Substitutions in a minibinder against a Clavibacter GNAT family N-acetyltransferase

Target sequence: MPHDADDRSSAVEEVRPPIAPGAPGWDDFVALTDVVNCAQSHDLGHDAFVWLPQELIADYADVAHVRKRLFAARVEGRIVGRGLLTTWLNDPATSDVAVSVLPEHRRGGIGRALRECVERIALDEGCRTLTGFTMHPAEANGIPIPSPTGIGAVGADDPSSRFAVDAGYRLGQTARTSALDTVAAAPTLAAHLESARRAAGDEYRVISWVDAAPDRLLDDLAVLHTRMSTDTPQGDLPQAEDPWDADRIREAEARRASAGRTGLTTAVEHVATGRLVGFTEIAVSPSGRRSDGHAYTYQQDTLVLAEHRGHRLGMLLKVENLRLLAREAPEADRVVTWNADENRPMLRVNEALGFRHVGTSGSWLRELGRAR

Starting binder sequence: MRREFYVFVRLDFALGLSFSFPFYFYYDDDDDDEDEESFFKRIELRVSLLVRFMYFVFGPVDATVIIVERR

Predicted structure:
Amino acid sequence: MPHDADDRSSAVEEVRPPIAPGAPGWDDFVALTDVVNCAQSHDLGHDAFVWLPQELIADYADVAHVRKRLFAARVEGRIVGRGLLTTWLNDPATSDVAVSVLPEHRRGGIGRALRECVERIALDEGCRTLTGFTMHPAEANGIPIPSPTGIGAVGADDPSSRFAVDAGYRLGQTARTSALDTVAAAPTLAAHLESARRAAGDEYRVISWVDAAPDRLLDDLAVLHTRMSTDTPQGDLPQAEDPWDADRIREAEARRASAGRTGLTTAVEHVATGRLVGFTEIAVSPSGRRSDGHAYTYQQDTLVLAEHRGHRLGMLLKVENLRLLAREAPEADRVVTWNADENRPMLRVNEALGFRHVGTSGSWLRELGRAR
Amino acid sequence: MRREFYVFVRLDFALGLSFSFPFYFYYDDDDDDEDEESFFKRIELRVSLLVRFMYFVFGPVDATVIIVERR
């Protein structure tokens, strides 16, 4: 027994997630969720990634794909820190490390204690590579650390970057989060709508719906979803595809509804053929305004078939769907999207609509083992 | 000389959200710093980090990955 003093006085404890809301351990799970939400909101300056404990508990029921080990750090009985080790069962030599500490409790060694605890466990379980994830505000601090993918960066002086670099992680990639302020964008949307309607002319007609697609559109909508996997900017590719049918559309609608979300969809019909040739969807959060005062929605898939490009249908679809959003969820003032930095055509449309960069995430790697 | 690959990633979340990500990768047969095996490992790493990041944010996910070489 080497020693047991300071480790126990600042000790991290493993906790068992509850089986359901209201079950034993629920209050601790709510507190752990609050740590993550508060830390993310503080670091990002917005609440786009705030999730309810009821939404997150399903994460811990997924025993088919991952093994999760959850840790709490306490000060005077209060949970102020969360550690999570996630091991992917199809790649168990790689484990994800997540550490969150309430902002007012940072710089007291809690984050390091959580990280060292989960890293030691990962090493003991035979992990060879650790991954970690950081969230950064849009404005980088200090010299950029470029993504090795060649596009994207985080600030070297961002607290999250310093934490990761000091722990021996290196940046593996970045992702960009953008958001639209729908109130500020409304005058710009009107101009875009008028221009897009002129470009589409009489050849195209829009249709919108809430939640379930009309039955008569299911087959065309399924073709559009299938074409997302094959339809490139430079033309069609040989068939390696993700096939969709009407039943899969209905299953996706049911999954969204089970999560308490409203789906808002606009599609465009090519009048001469009677076929749908493009669509876009927004998912409306079941929660209302968050602590930052905003109500969030999430941009989902958008596609215009390659043979129908050049008529500004992507812009038409998005603007018409934002008008649907204003009617169906008038309290929603934010639309959030994610794009790979490589998806330039979609980024250009979003930027023209007024989407702005609101956060960057970093994915970090640390090799643990020696050569094998 | 330059070979281009389209990589499509679709993520369907238990949280009731879905996202699709197109990626384009380029492989240059003349690049002494990268052979074909390391190139496809670079694709695999990019996709794996995306999926794990999105799992970190949104929770349980079904991922579909399609890779097609462009002519």

The site on the acetyltransferase combined a largely hydrophobic patch (F49, W51, W88, F133, M135, W338), a strand carrying Y298, Q300 and D301, and a polar flank with D242, R248 and R255. The 71-residue binder laid its helix on the patch, hydrogen-bonded its second strand to Q300 and D301, and met the flank with its first and third strands. All structures and effects were computed, each effect by comparing predicted interfaces, and nothing was measured. Each mutant was built on and compared with the reference, meaning the best design up to that point. Substitutions always refer to the binder.

The first mutant combined D12E and M54F. In the binder's first strand, D12 had formed a salt bridge with target R255, while helix residue M54 had no consistent partner. Predicted binding was stronger, and this became the reference. E12 bridged both R248 and R255 and lay against target W244, and F54 packed on W338. The longer acid and the added aromatic contact could each have helped. Binder R10 also switched its salt bridge from target D301 to D242.

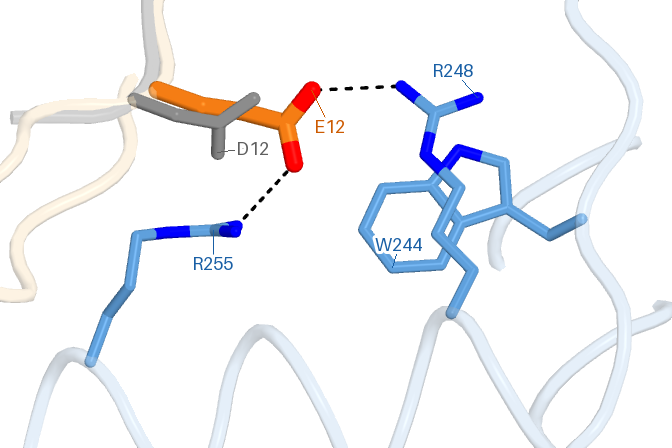
D12E beside W244, R248 and R255, with the old side chain in gray, the new one in orange and target residues in blue. Here and below, any dashes link polar atoms that lie close in one sampled model; the text follows the consensus of the predictions, so the two can differ.

F8E, P60A and R70K came next. F8, in the first strand, had rested on target M228 and S229; loop residue P60 on D59 and D62; and R70, near the C terminus, had hydrogen-bonded to Q234. The set was predicted to be severely damaging, and the binder could not be placed reliably. Putting a charge where a ring had covered a methionine was a plausible cause, though the substitutions were not separated.

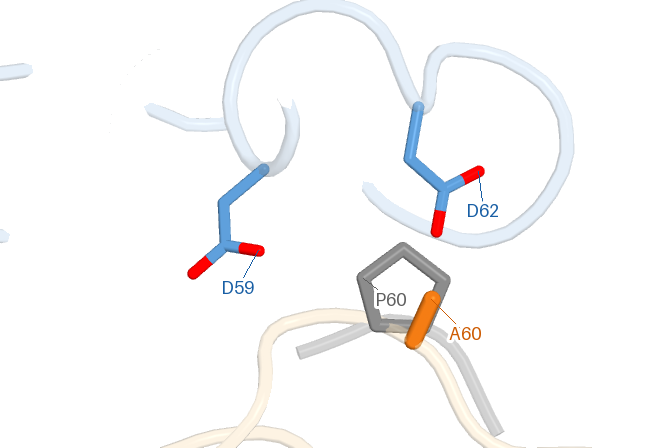
P60A overlaid on the reference pose, with target D59 and D62.

Another mutant carried A14N and L49A. Loop residue A14 had only grazed target R255, whereas L49 in the helix had packed against G172, Q173, S363 and L365. Predicted binding was weaker. N14 remained peripheral and A49 kept only Q173, while binder L45 lost target L365 and E12 lost its bridge to R255. Alanine was probably too small to fill the leucine's place, although N14 may have contributed.

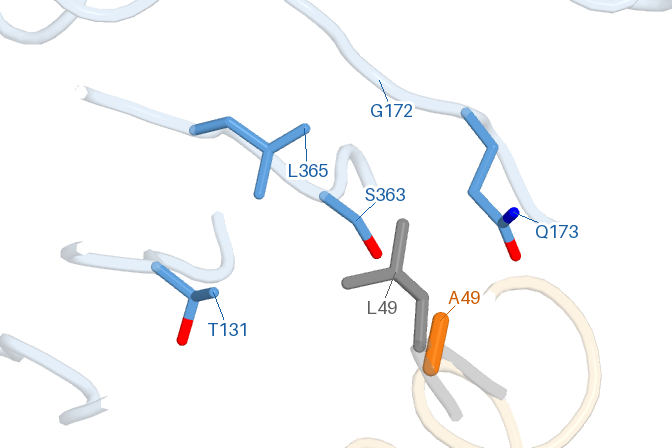
L49A with target T131, G172, Q173, S363 and L365.

F23M was paired with R52I. In the second strand, F23 had touched target A340. Helix residue R52 had lain along W88, T94 and F133 and formed a salt bridge with D91. Predicted binding fell sharply, with no trustworthy placement of the binder. Arginine can cover aromatic rings and still deliver a charge to an acid, which isoleucine cannot, so R52I was the likelier cause.

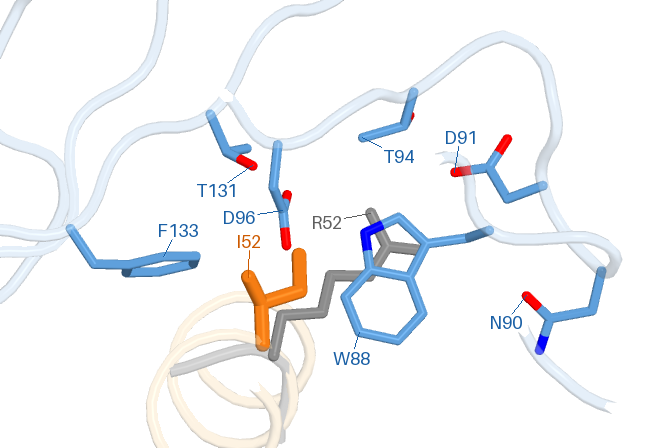
R52I overlaid on the reference pose, with target W88, N90, D91, T94, D96, T131 and F133.

G16K and L17F altered the start of the second strand. G16 had been in slight contact with target R255, R256, A259, R261 and Q300, and L17 had packed on R261 and Y298. This pair was predicted to be highly damaging and left the binding mode uncertain. A lysine here may have been both crowded and repelled by the arginines, and the bulkier F17 may also have fitted poorly.

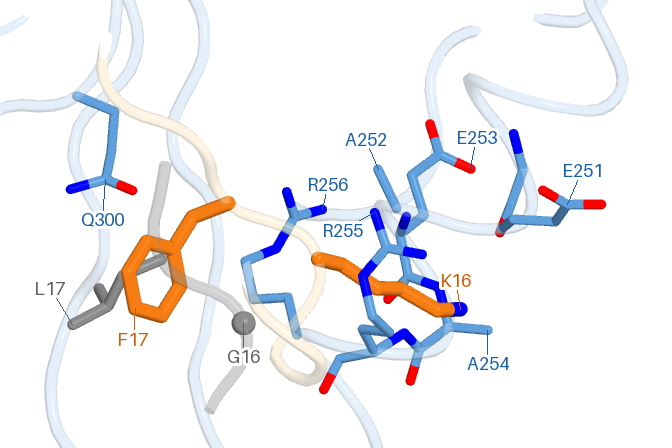
G16K and L17F overlaid on the reference pose, with target R250 through R256 and Q300.

S18Q, V57L and R70L were introduced together. In the second strand, S18 had made a backbone hydrogen bond to target Q300. Helix residue V57 had packed on F49 and bonded through its backbone to W51, and R70 had bonded to Q234. The combination was predicted to be advantageous and became the reference. Both backbone bonds survived. Q18 added packing on W244 and a hydrogen bond to D301, and L57 extended to M135 and W338, while L70 only brushed the target. The longer side chains at 18 and 57 probably filled the site better, and the bond from R70 appeared dispensable.

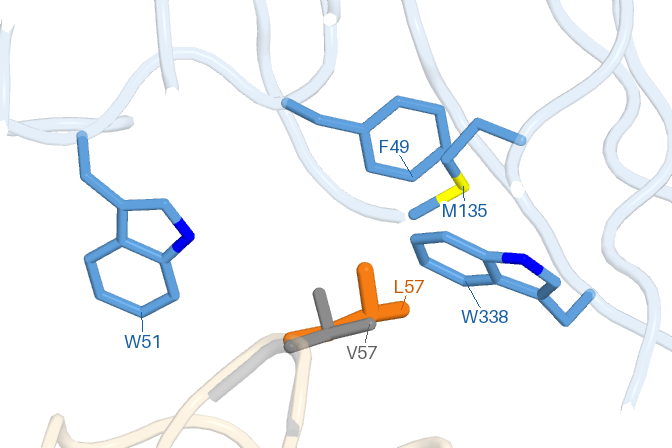
V57L with target F49, W51, M135 and W338.

Q18M and F19V then changed the middle of the second strand, where Q18 had engaged target W244, Q300 and D301, and F19 had packed on W338. The result was weaker predicted binding. M18 retained W244 and the backbone bond but lost the hydrogen bond to D301, and V19 fell short of W338. Either the missing amide or the missing ring could have been responsible.

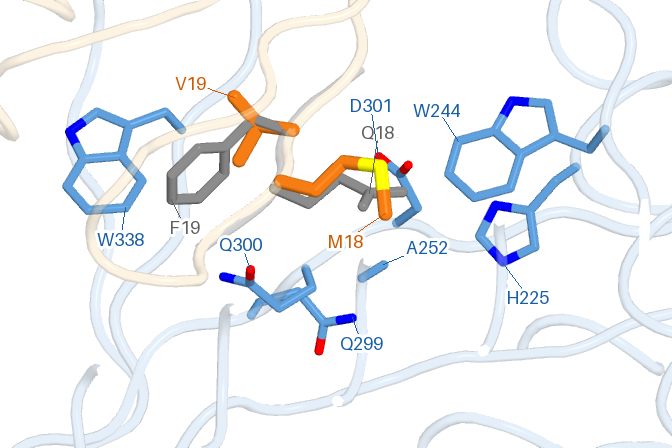
Q18M and F19V with target H225, W244, A252, Q299, Q300, D301 and W338.

The next mutant had L15R and P22N. Loop residue L15 had packed on target W51 and bonded through its backbone to R261; P22, in the second strand, had skimmed A340 and N343. Predicted binding was stronger, and the mutant took over as the reference. R15 kept the backbone bond and formed a salt bridge with target D59, while N22 made only slight contact with E342. Charge pairing at this acidic edge was the most evident explanation, though removing a proline from a strand may also have helped.

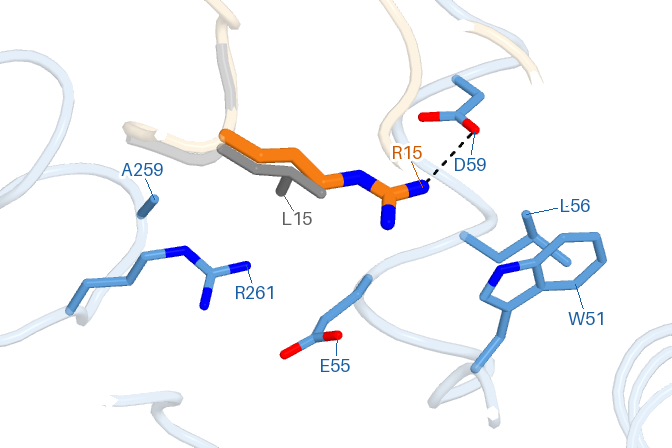
L15R with target W51, E55, L56, D59, A259 and R261.

L17Q, Q18F and Y24T all fell in the second strand. L17 had packed on target R261 and Y298, Q18 had engaged W244, Q300 and D301, and Y24 had rested on E342. Predicted binding was much weaker. Q17 traded Y298 for Q300, and binder F58 lost Y298 too. F18 packed on H225, E281 and D301, losing W244 and the hydrogen bond to D301, and T24 hardly reached the target. A polar group at a hydrophobic contact and a ring among acids both looked like poor matches.

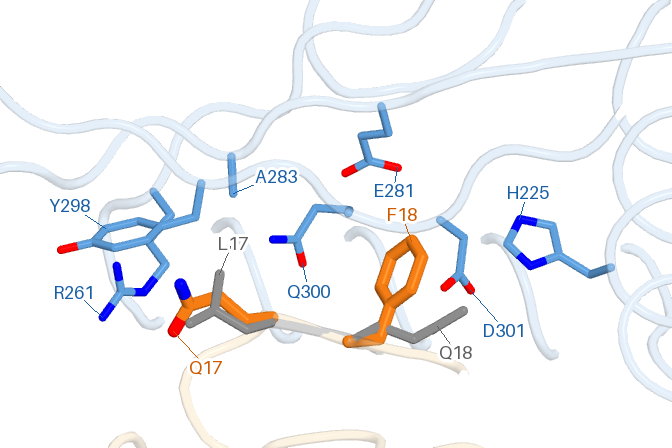
L17Q and Q18F with target H225, R261, E281, A283, Y298, Q300 and D301.

Y6I and V68N involved the first and third strands. Y6 had bonded to the backbone of target S229 and packed on S229, T232, L237 and A240, and V68 had touched Q239 and A240. The pair was predicted to be tolerated, with little change, so the reference stayed. I6 kept only T232, while N68 hydrogen-bonded to the backbone of A240. The gain may have offset the losses, or this edge may have mattered little.

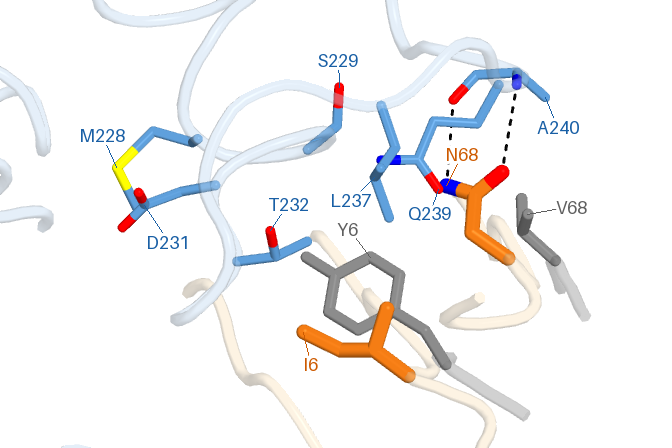
Y6I and V68N with target M228, S229, D231, T232, L237, Q239 and A240.

Y6I and V68N were also tried with Y24P, which removed the ring resting on target E342. Predicted binding was essentially unchanged, and the reference was retained. Neither I6 nor P24 held a lasting contact, while N68 again bonded to A240. Set beside the preceding mutant, this suggested that Y24 contributed little and that Y24T was not the main cause of the earlier drop.

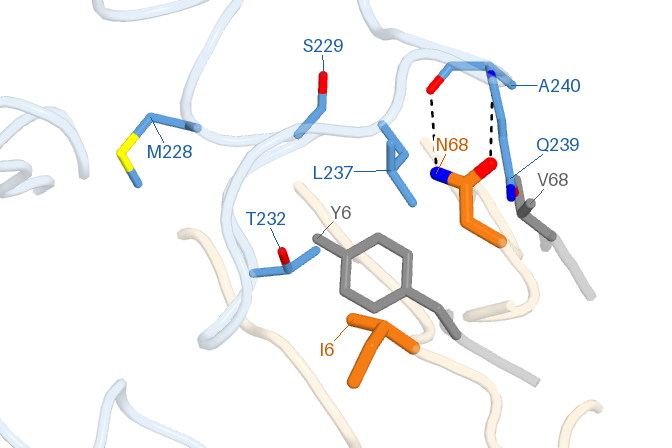
Y6I and V68N with target M228, S229, T232, L237, Q239 and A240.

R10M was combined with R52W. In the first strand, R10 had bonded to the backbone of target H225, bridged D242 and packed on W244, although it lay near the like-charged R248. R52 had packed on W88 and F133 and bridged D91. The prediction was for far weaker binding, with no dependable arrangement of the complex. Each substitution removed a charge that had paired with an aspartate, and either loss might have sufficed.

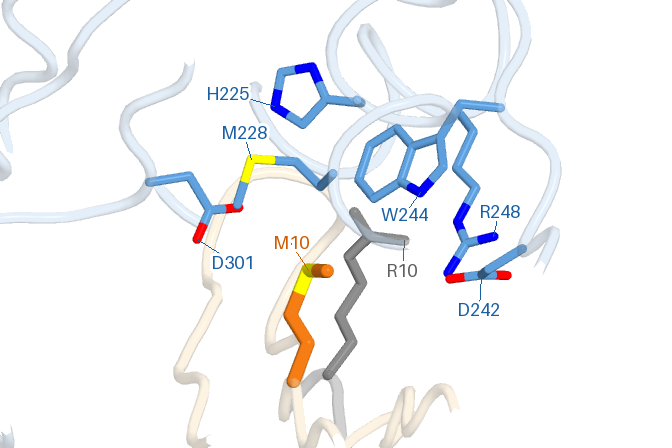
R10M overlaid on the reference pose, with target H225, M228, D242, W244, R248 and D301.

R10Q, A14T and G59A made up a further mutant. R10 had engaged target H225, D242 and W244; in the binder's loops, A14 had lightly touched R255 and A259, and G59 had grazed target D59. The set was predicted to be very damaging, and the binder's position was unresolved. Glutamine, like methionine, could not supply the salt bridge to D242, though the loop substitutions may also have strained the backbone.

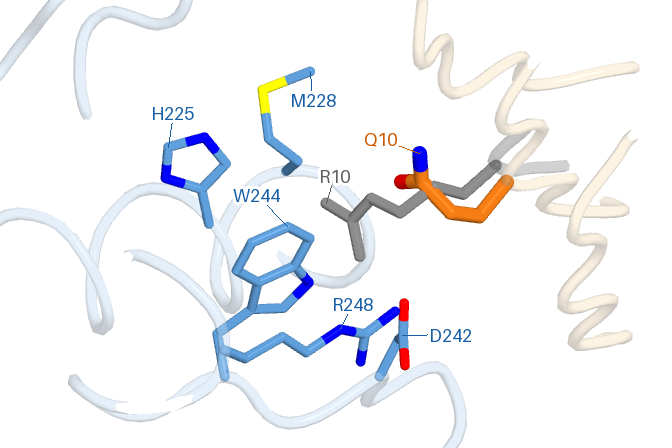
R10Q overlaid on the reference pose, with target H225, M228, D242, W244 and R248.

The best design was the L15R and P22N mutant, which also carried D12E, M54F, S18Q, V57L and R70L. Its interface was modelled with confidence, and its predicted binding was far stronger than that of the starting binder.

Final binder sequence: MRREFYVFVRLEFARGLQFSFNFYFYYDDDDDDEDEESFFKRIELRVSLLVRFFYFLFGPVDATVIIVELR

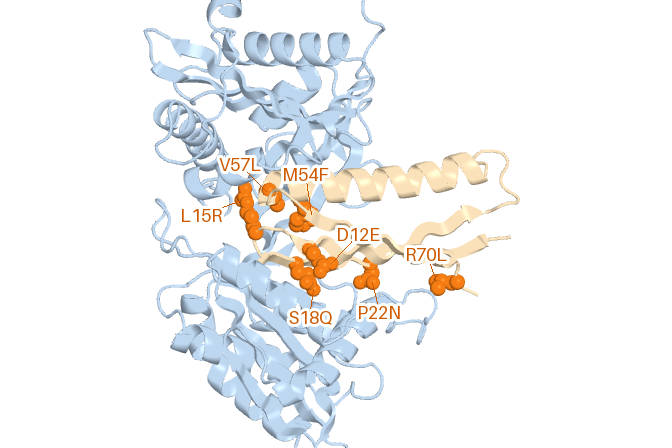
The whole final complex, with the target in pale blue, the binder in pale orange and side chains that differ from the start as orange spheres.

Although no substitution was tested alone, the predictions favored large hydrophobic side chains on the binder helix, with F53, F54, Y55, F56, L57 and F58 covering the patch around target W88, F133, M135 and W338, and L49 beside it. Binder F8, L17 and F19 supplied further packing, and the second strand kept its backbone bonds to target Q300 and D301. At the polar positions, the predictions favored long, complementary side chains: arginines at 10, 15 and 52 facing target D242, D59 and D91, glutamate at 12 facing R248 and R255, and glutamine at 18 facing D301. Positions 6, 24, 68 and 70 appeared more forgiving. The predictions argued against mutants that removed the charge at 10 or 52, shrank 19 or 49, made 8 or 17 polar, made 18 hydrophobic, or put lysine in place of G16 beside the target's arginines.